# Fitting an antibody to a DUF7660 protein

How can one binder satisfy a surface that mixes charged groups with aromatic rings and aliphatic side chains? Burying nonpolar surface is generally favorable, but polar groups that lose their water need new partners. The largely helical site on this DUF7660 domain-containing protein from Bacteroidota poses that problem for an antibody Fv.

Target sequence: MTRKDFIEVVKNLNTDLRKNPDKWENNSLNDYLEAISRYTEEIQAFYDNTNQNINSEIPSWKIFADILKGASIYE

Starting design: VH: EVQLVQSGAEVKKPGESLKISCKGSGYDFTSYSIAWVRQMPGKGLEWMGMILLRRLRIRYSPSFQGQVTISADKSITTAYLQWSSLKASDTAMYYCARMNNILIQKGDYWGQGTLVTVSS VL: DIVMTQTPLSSPVTLGQPASISCRSSQSIVDIYDNALLSWLQQRPGQPPRLLIYKGSYRASGVPDRFSGSGAGTDFTLKISRVEAEDVGVYYCMQNTHDTSTFGGGTKVEIK

Predicted structure:
């Protein structure tokens, strides 16, 4: 995943929040930021449970994108 | 070990109120949601709704909206299903299930069930 | 609501032979990562349901490898490669969108 791909992910999330706010568990800024922190702590489990060979201790645009996507619905 | 323990069987008359419980243990209760599932005698499973426990948000199936109340008490790690006025058609087995977020298998732990019988 | 249509209604199987259960959703069921939002549950007689398969194809902990899930989009299949006596029960598919779930009608697996 490139930096340009990451920018597109963020743009799409903003559009989705605007169009489908009821689909987001974390649809206020405070709730979303709090969810980002909790989901980042647990994202290695997501990669393990979906058989992805990704070490979440090594930062990448893909990991950042996955965190931002998941934080929309991570409770 | 993760456990969901439900309250005991109930025999009630039409028009009576009822509140049944589902106590979770062995895990971080607020990190998961609890769903309620109805199974009428000889029938399949019906999803009634769930409570998201971190902020106590409640989602109901359209079929059950306004028919039951879902709630929880985080201090005793317990979720509740409640009727204000029971009907004979409420006779069923009721299960609670641990549902969750994107990380983990949904419905990975189930309570033992609470049989509710409503008859004259 | 997303409707889950399950076939067959009943699957009598000779011991040691395979069984196949189909589940179709009225619309595509994917999460934000495009993973299937489909689980398979087993309910043995007199017992609560038990998770077998999640995200379409992943076996839950402790589930024997004779159980497998496959499919994508709207069509999903649970297979039991060699039915054993302990596999008797009713099997349900369940969709798990983030705000609702619905079940298929169930498939009864029994030994003939």

All structures and binding outcomes here are computed predictions, not measurements. H: and L: mark the antibody's heavy and light chains, and unprefixed residues belong to the target. Numbering runs sequentially along each chain.

## Step 1: CDR-L1 and CDR-L2

How does L:Tyr33→Trp/L:Tyr58→Arg compare with the start?

Predicted affinity decreases. In the start, L:Tyr33 lies against Phe46 and Lys69 and hydrogen-bonds to Tyr39 and the backbones of Asp66 and Gly70, while L:Tyr58 bonds to the Thr50 backbone. Losing those hydroxyls may hurt, but the variant cannot be placed reliably enough to tell.

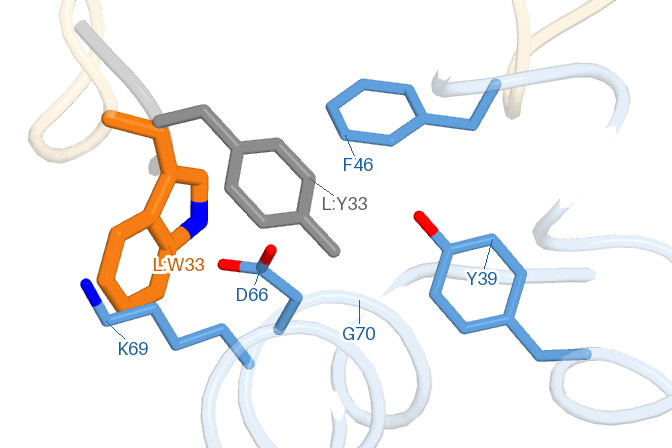
L:Tyr33→Trp laid onto the earlier pose near Tyr39, Phe46 and Asp66, with the old side chain gray, the new orange and target residues blue. These views use one predicted model apiece and draw its polar contacts as dashes; some don't hold up in repeat predictions, and the text doesn't count them.

## Step 2: CDR-L1

What does L:Ile32→Val/L:Tyr33→Phe do?

It scores below the start. Valine shortens a side chain resting on Lys69, and phenylalanine removes the L:Tyr33 hydroxyl. Lost hydrogen bonds are a plausible cause, although the swaps come together and the new binding geometry is uncertain.

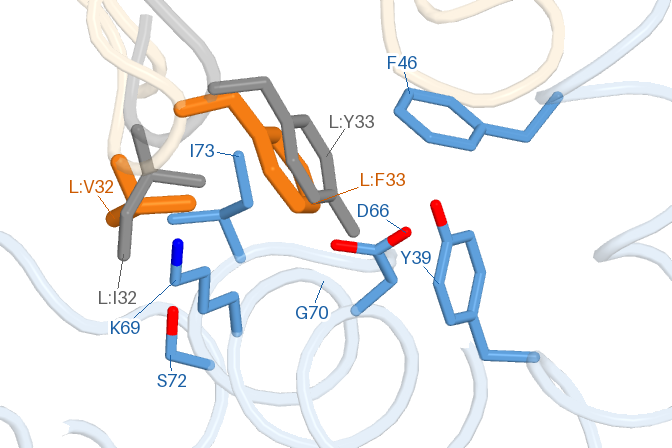
L:Ile32→Val/L:Tyr33→Phe beside Tyr39, Asp66, Lys69 and Ile73.

## Step 3: CDR-H2 and CDR-L3

Where does H:Leu52→Tyr/L:His98→Gln land?

It comes out behind in the prediction, so the start remains the running best. H:Leu52 originally touches Glu75, and L:His98 touches Lys23. Adding one ring and removing another could disturb either fit, but there is no dependable pose to check.

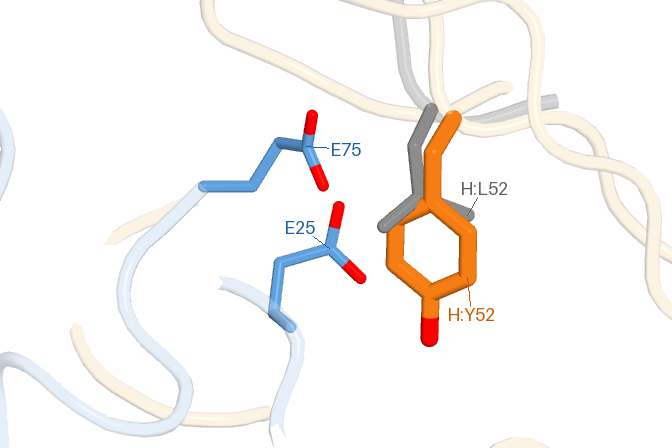
H:Leu52→Tyr near Glu25 and Glu75.

## Step 4: CDR-L1

What follows from L:Ile32→Val/L:Asn35→Leu?

Predicted affinity increases greatly, making this the running best. L:Val32 keeps Lys69 and adds Ile73, while L:Leu35 packs against Phe46, which asparagine only grazed. H:Leu103 also gains Ile73, and H:Ile104 and H:Lys106 engage Asn49. Nonpolar leucine probably suits the aromatic ring better than an amide does, though neither swap is tested alone.

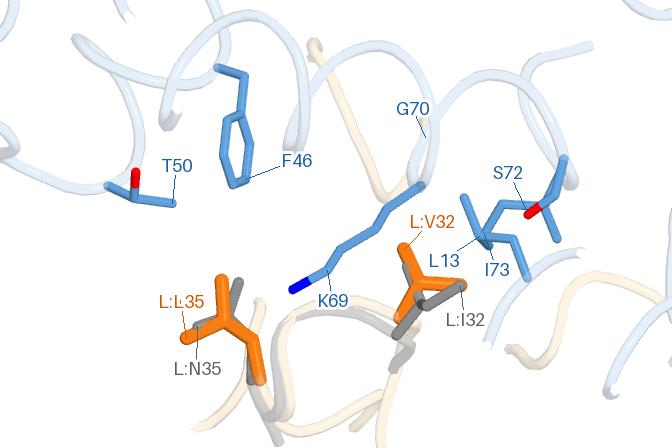
L:Ile32→Val/L:Asn35→Leu with Phe46, Lys69 and Ile73.

## Step 5: CDR-L3

How does L:Asp99→Tyr fare?

It scores above the running best and is kept. Aspartate had no stable partner on the target. Tyrosine lies against Glu25, Ile73 and Glu75 and hydrogen-bonds to the backbones of the latter two. These contacts, with less negative charge near acidic residues, probably outweigh a lost salt bridge between H:Arg55 and Glu25.

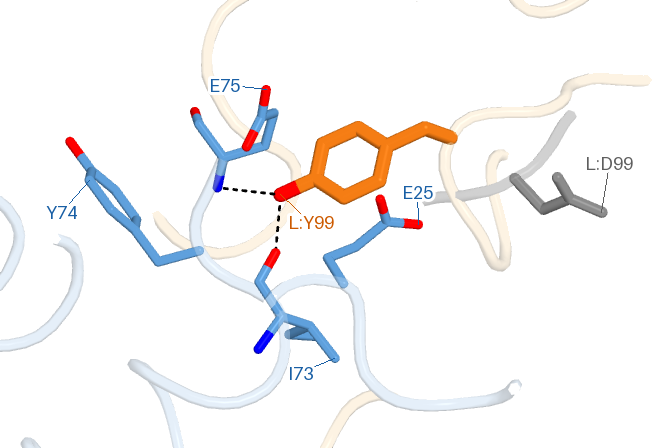
L:Asp99→Tyr near Glu25, Ile73 and Glu75, with the old binder laid onto the new pose.

## Step 6: CDR-H3

What is the effect of H:Gly107→Asp?

Predicted affinity is about unchanged, and the swap is not kept. Neither residue holds a target contact. Elsewhere, H:Arg55 gains a salt bridge to Glu34 but nears the like-charged Arg38, and L:Tyr99 loses its hydrogen bonds to the target backbone. Gains and losses may cancel.

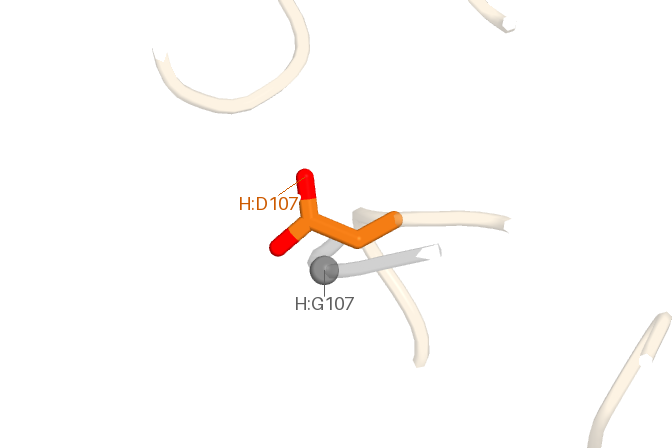
H:Gly107→Asp, with no target residue close enough to draw.

## Step 7: CDR-L1

How does the design respond to L:Ala36→Pro/L:Leu37→Ala?

It comes out ahead in the prediction and becomes the running best. Neither position steadily touches the target before or after, and L:Lys55 loses contact with Thr50, so the contacts do not explain the gain. Proline restricts the backbone, and the pair might favor a useful loop shape.

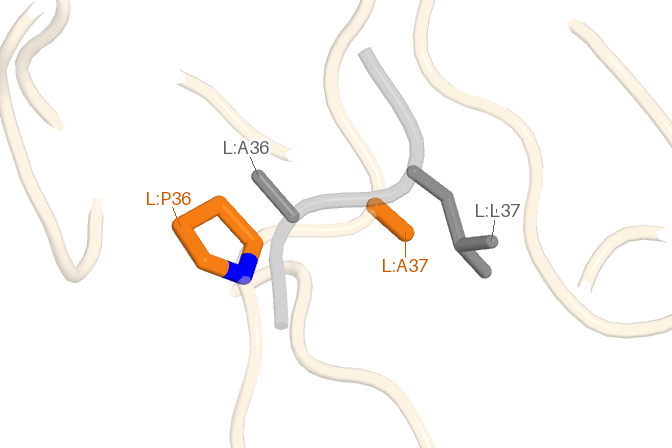
L:Ala36→Pro/L:Leu37→Ala, with no target residue within drawing range.

## Step 8: CDR-H3

What happens with H:Asn100→Pro/H:Gln105→Glu?

The pair scores below the running best and is dropped. H:Gln105 hydrogen-bonds to Asn49 through its own backbone, whereas glutamate only brushes that residue. Neither H:Asn100 nor the proline has a lasting target contact. Either the new rigidity or the new charge could shift the loop.

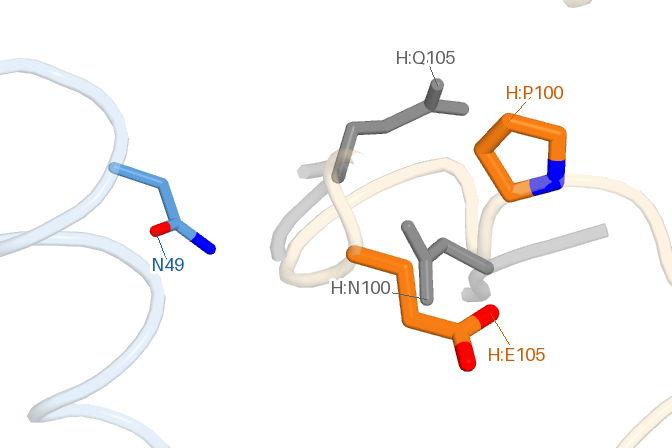
H:Asn100→Pro/H:Gln105→Glu with Asn49.

## Step 9: CDR-H2 and CDR-H3

Which way does H:Arg57→Ser/H:Ile104→Gln move the prediction?

Predicted affinity decreases sharply, and neither swap is kept. Serine hydrogen-bonds to Glu25 but cannot replace arginine's salt bridges to Glu25 and Asp31. Glutamine gives up isoleucine's packing against Ala45 and its backbone bond to Asn49. Both losses may contribute, along with reduced packing by H:Asn101 and H:Leu103.

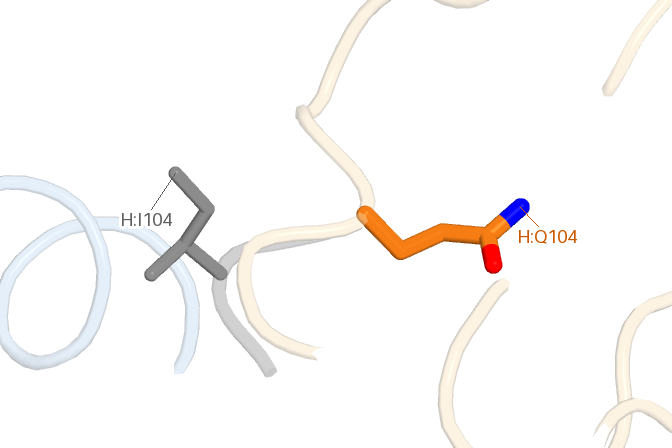
H:Ile104→Gln, with the old binder laid onto the new pose and no target residue near enough to draw.

## Step 10: CDR-H3

Where does H:Ile102→Ser rank?

It comes out far behind in the prediction, so isoleucine stays. Isoleucine rests against Ile73, while serine merely skims Tyr74. H:Asn101 also loses Tyr74, and H:Ile104 loses its backbone bond to Asn49. This single swap suggests that nonpolar bulk here both covers Ile73 and helps seat the loop.

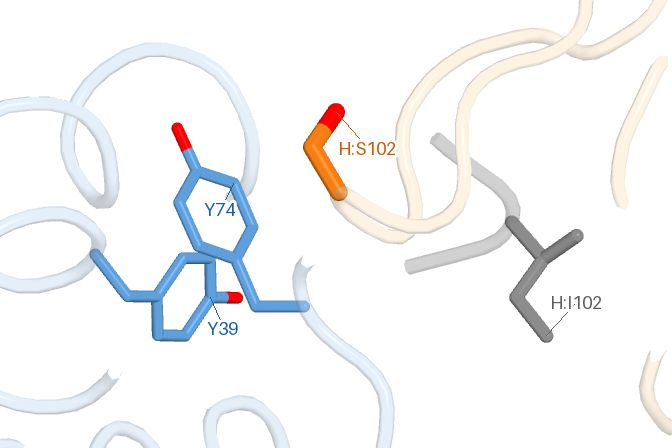
H:Ile102→Ser near Tyr39 and Tyr74, with the old binder laid onto the new pose.

## Step 11: CDR-H2 and CDR-H3

What comes of H:Arg55→Thr/H:Leu103→Val?

It scores below the running best, which stands. Arginine bonds to Asn26 and forms salt bridges with Asp31 and Glu75, whereas threonine scarcely reaches Glu25. Valine keeps leucine's contacts with Tyr39, Ile73 and Tyr74 but loses Gly70. The missing charge looks like the larger change, though its effect is not isolated.

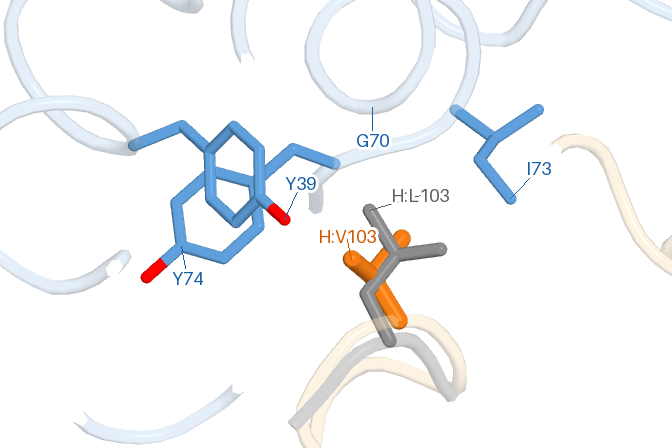
H:Leu103→Val among Tyr39, Gly70, Ile73 and Tyr74.

## Step 12: CDR-L1

How does L:Val32→Gln compare?

Predicted affinity decreases, and valine is retained. Glutamine keeps the Lys69 contact and adds Ile73, so the contacts alone do not account for the drop. One possibility is that its amide sheds water without finding a hydrogen-bond partner.

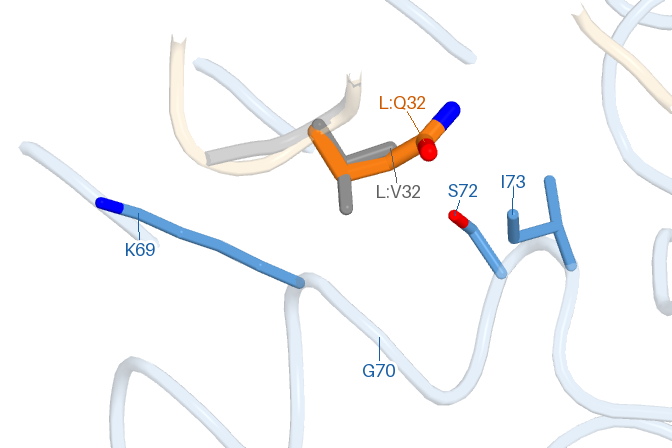
L:Val32→Gln beside Lys69, Ser72 and Ile73.

## Step 13: CDR-H2 and CDR-L1

What does H:Arg57→Ser/L:Tyr33→Phe yield?

It scores far below the running best and is set aside. Serine loses the salt bridges to Glu25 and Asp31. Phenylalanine still packs among Tyr39, Phe46, Asp66 and Lys69, but tyrosine's hydrogen bonds vanish. The lost polar contacts probably matter, although neither swap is assessed by itself.

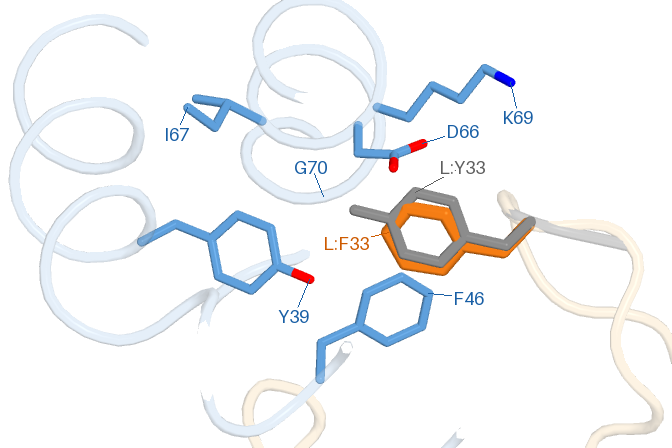
L:Tyr33→Phe among Tyr39, Phe46, Asp66, Lys69 and Gly70.

## Step 14: CDR-L1

How does L:Val32→Lys turn out?

Predicted affinity decreases steeply, so valine stays. Lysine forms a salt bridge with Asp16 and touches Ile73, but gives up Lys69. H:Asn101 also loses Tyr74, and H:Lys106 loses Asn49. As with glutamine, a long polar side chain seems to fit poorly, and positive charge near Lys69 may add to the cost.

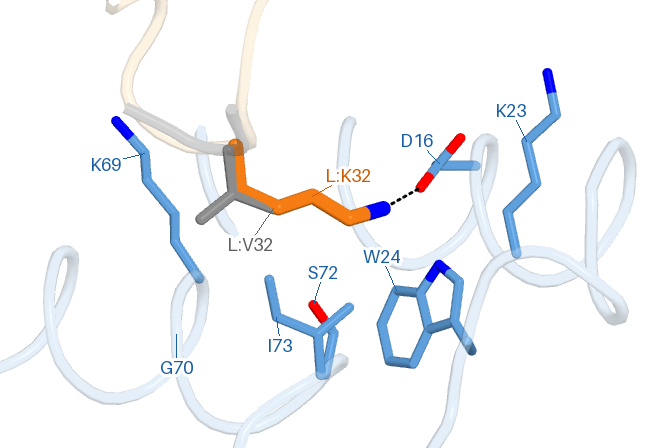
L:Val32→Lys with Asp16, Lys23, Lys69 and Ile73.

## Step 15: CDR-H2

What results from H:Leu52→Gly/H:Arg54→Phe?

The variant comes out behind in the prediction and is dropped. Phenylalanine removes a like-charge pairing with Arg38 and lies against Glu34 and Arg38. Glycine, however, nearly abandons Glu75, and H:Leu103 loses Tyr39, Gly70 and Ile73. Lost packing may outweigh any electrostatic relief.

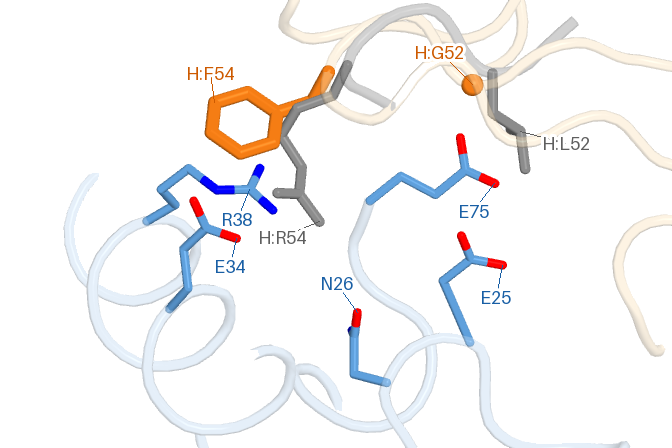
H:Leu52→Gly/H:Arg54→Phe near Glu34, Arg38 and Glu75.

## What this target wants

The best design overall comes from step 7 and scores far above the start in the prediction. It carries L:Ile32→Val/L:Asn35→Leu/L:Ala36→Pro/L:Leu37→Ala/L:Asp99→Tyr, and its interface is modelled with confidence.

Final design: VH: EVQLVQSGAEVKKPGESLKISCKGSGYDFTSYSIAWVRQMPGKGLEWMGMILLRRLRIRYSPSFQGQVTISADKSITTAYLQWSSLKASDTAMYYCARMNNILIQKGDYWGQGTLVTVSS VL: DIVMTQTPLSSPVTLGQPASISCRSSQSIVDVYDLPALSWLQQRPGQPPRLLIYKGSYRASGVPDRFSGSGAGTDFTLKISRVEAEDVGVYYCMQNTHYTSTFGGGTKVEIK

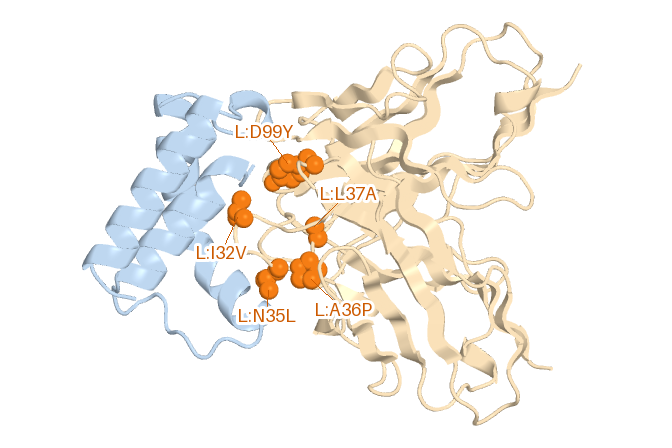
The whole final complex, with the target pale blue, the binder pale orange and side chains that differ from the start as orange spheres.

The predictions favor nonpolar side chains over the patch formed by Tyr39, Phe46, Ile73 and Tyr74. H:Ile102 has the most direct support, with H:Leu103 and L:Leu35 supported by paired swaps. Beside Lys69, compact L:Val32 is preferred to glutamine or lysine.

They also favor tyrosines that both pack and hydrogen-bond to the target backbone, as L:Tyr33 and L:Tyr99 do. The acidic Glu25, Asp31 and Glu75 appear to want long, positive partners, supplied by H:Arg55, H:Arg57 and the untested H:Arg59. Loop shape may matter too, given the backbone bonds from H:Ile104 and H:Gln105 to Asn49 and the joint benefit of L:Pro36 and L:Ala37.

The predictions argue against trading these arginines for short neutral residues, removing the L:Tyr33 hydroxyl, leaving an acid in place of L:Tyr99, or putting polar side chains in place of L:Val32 or H:Ile102.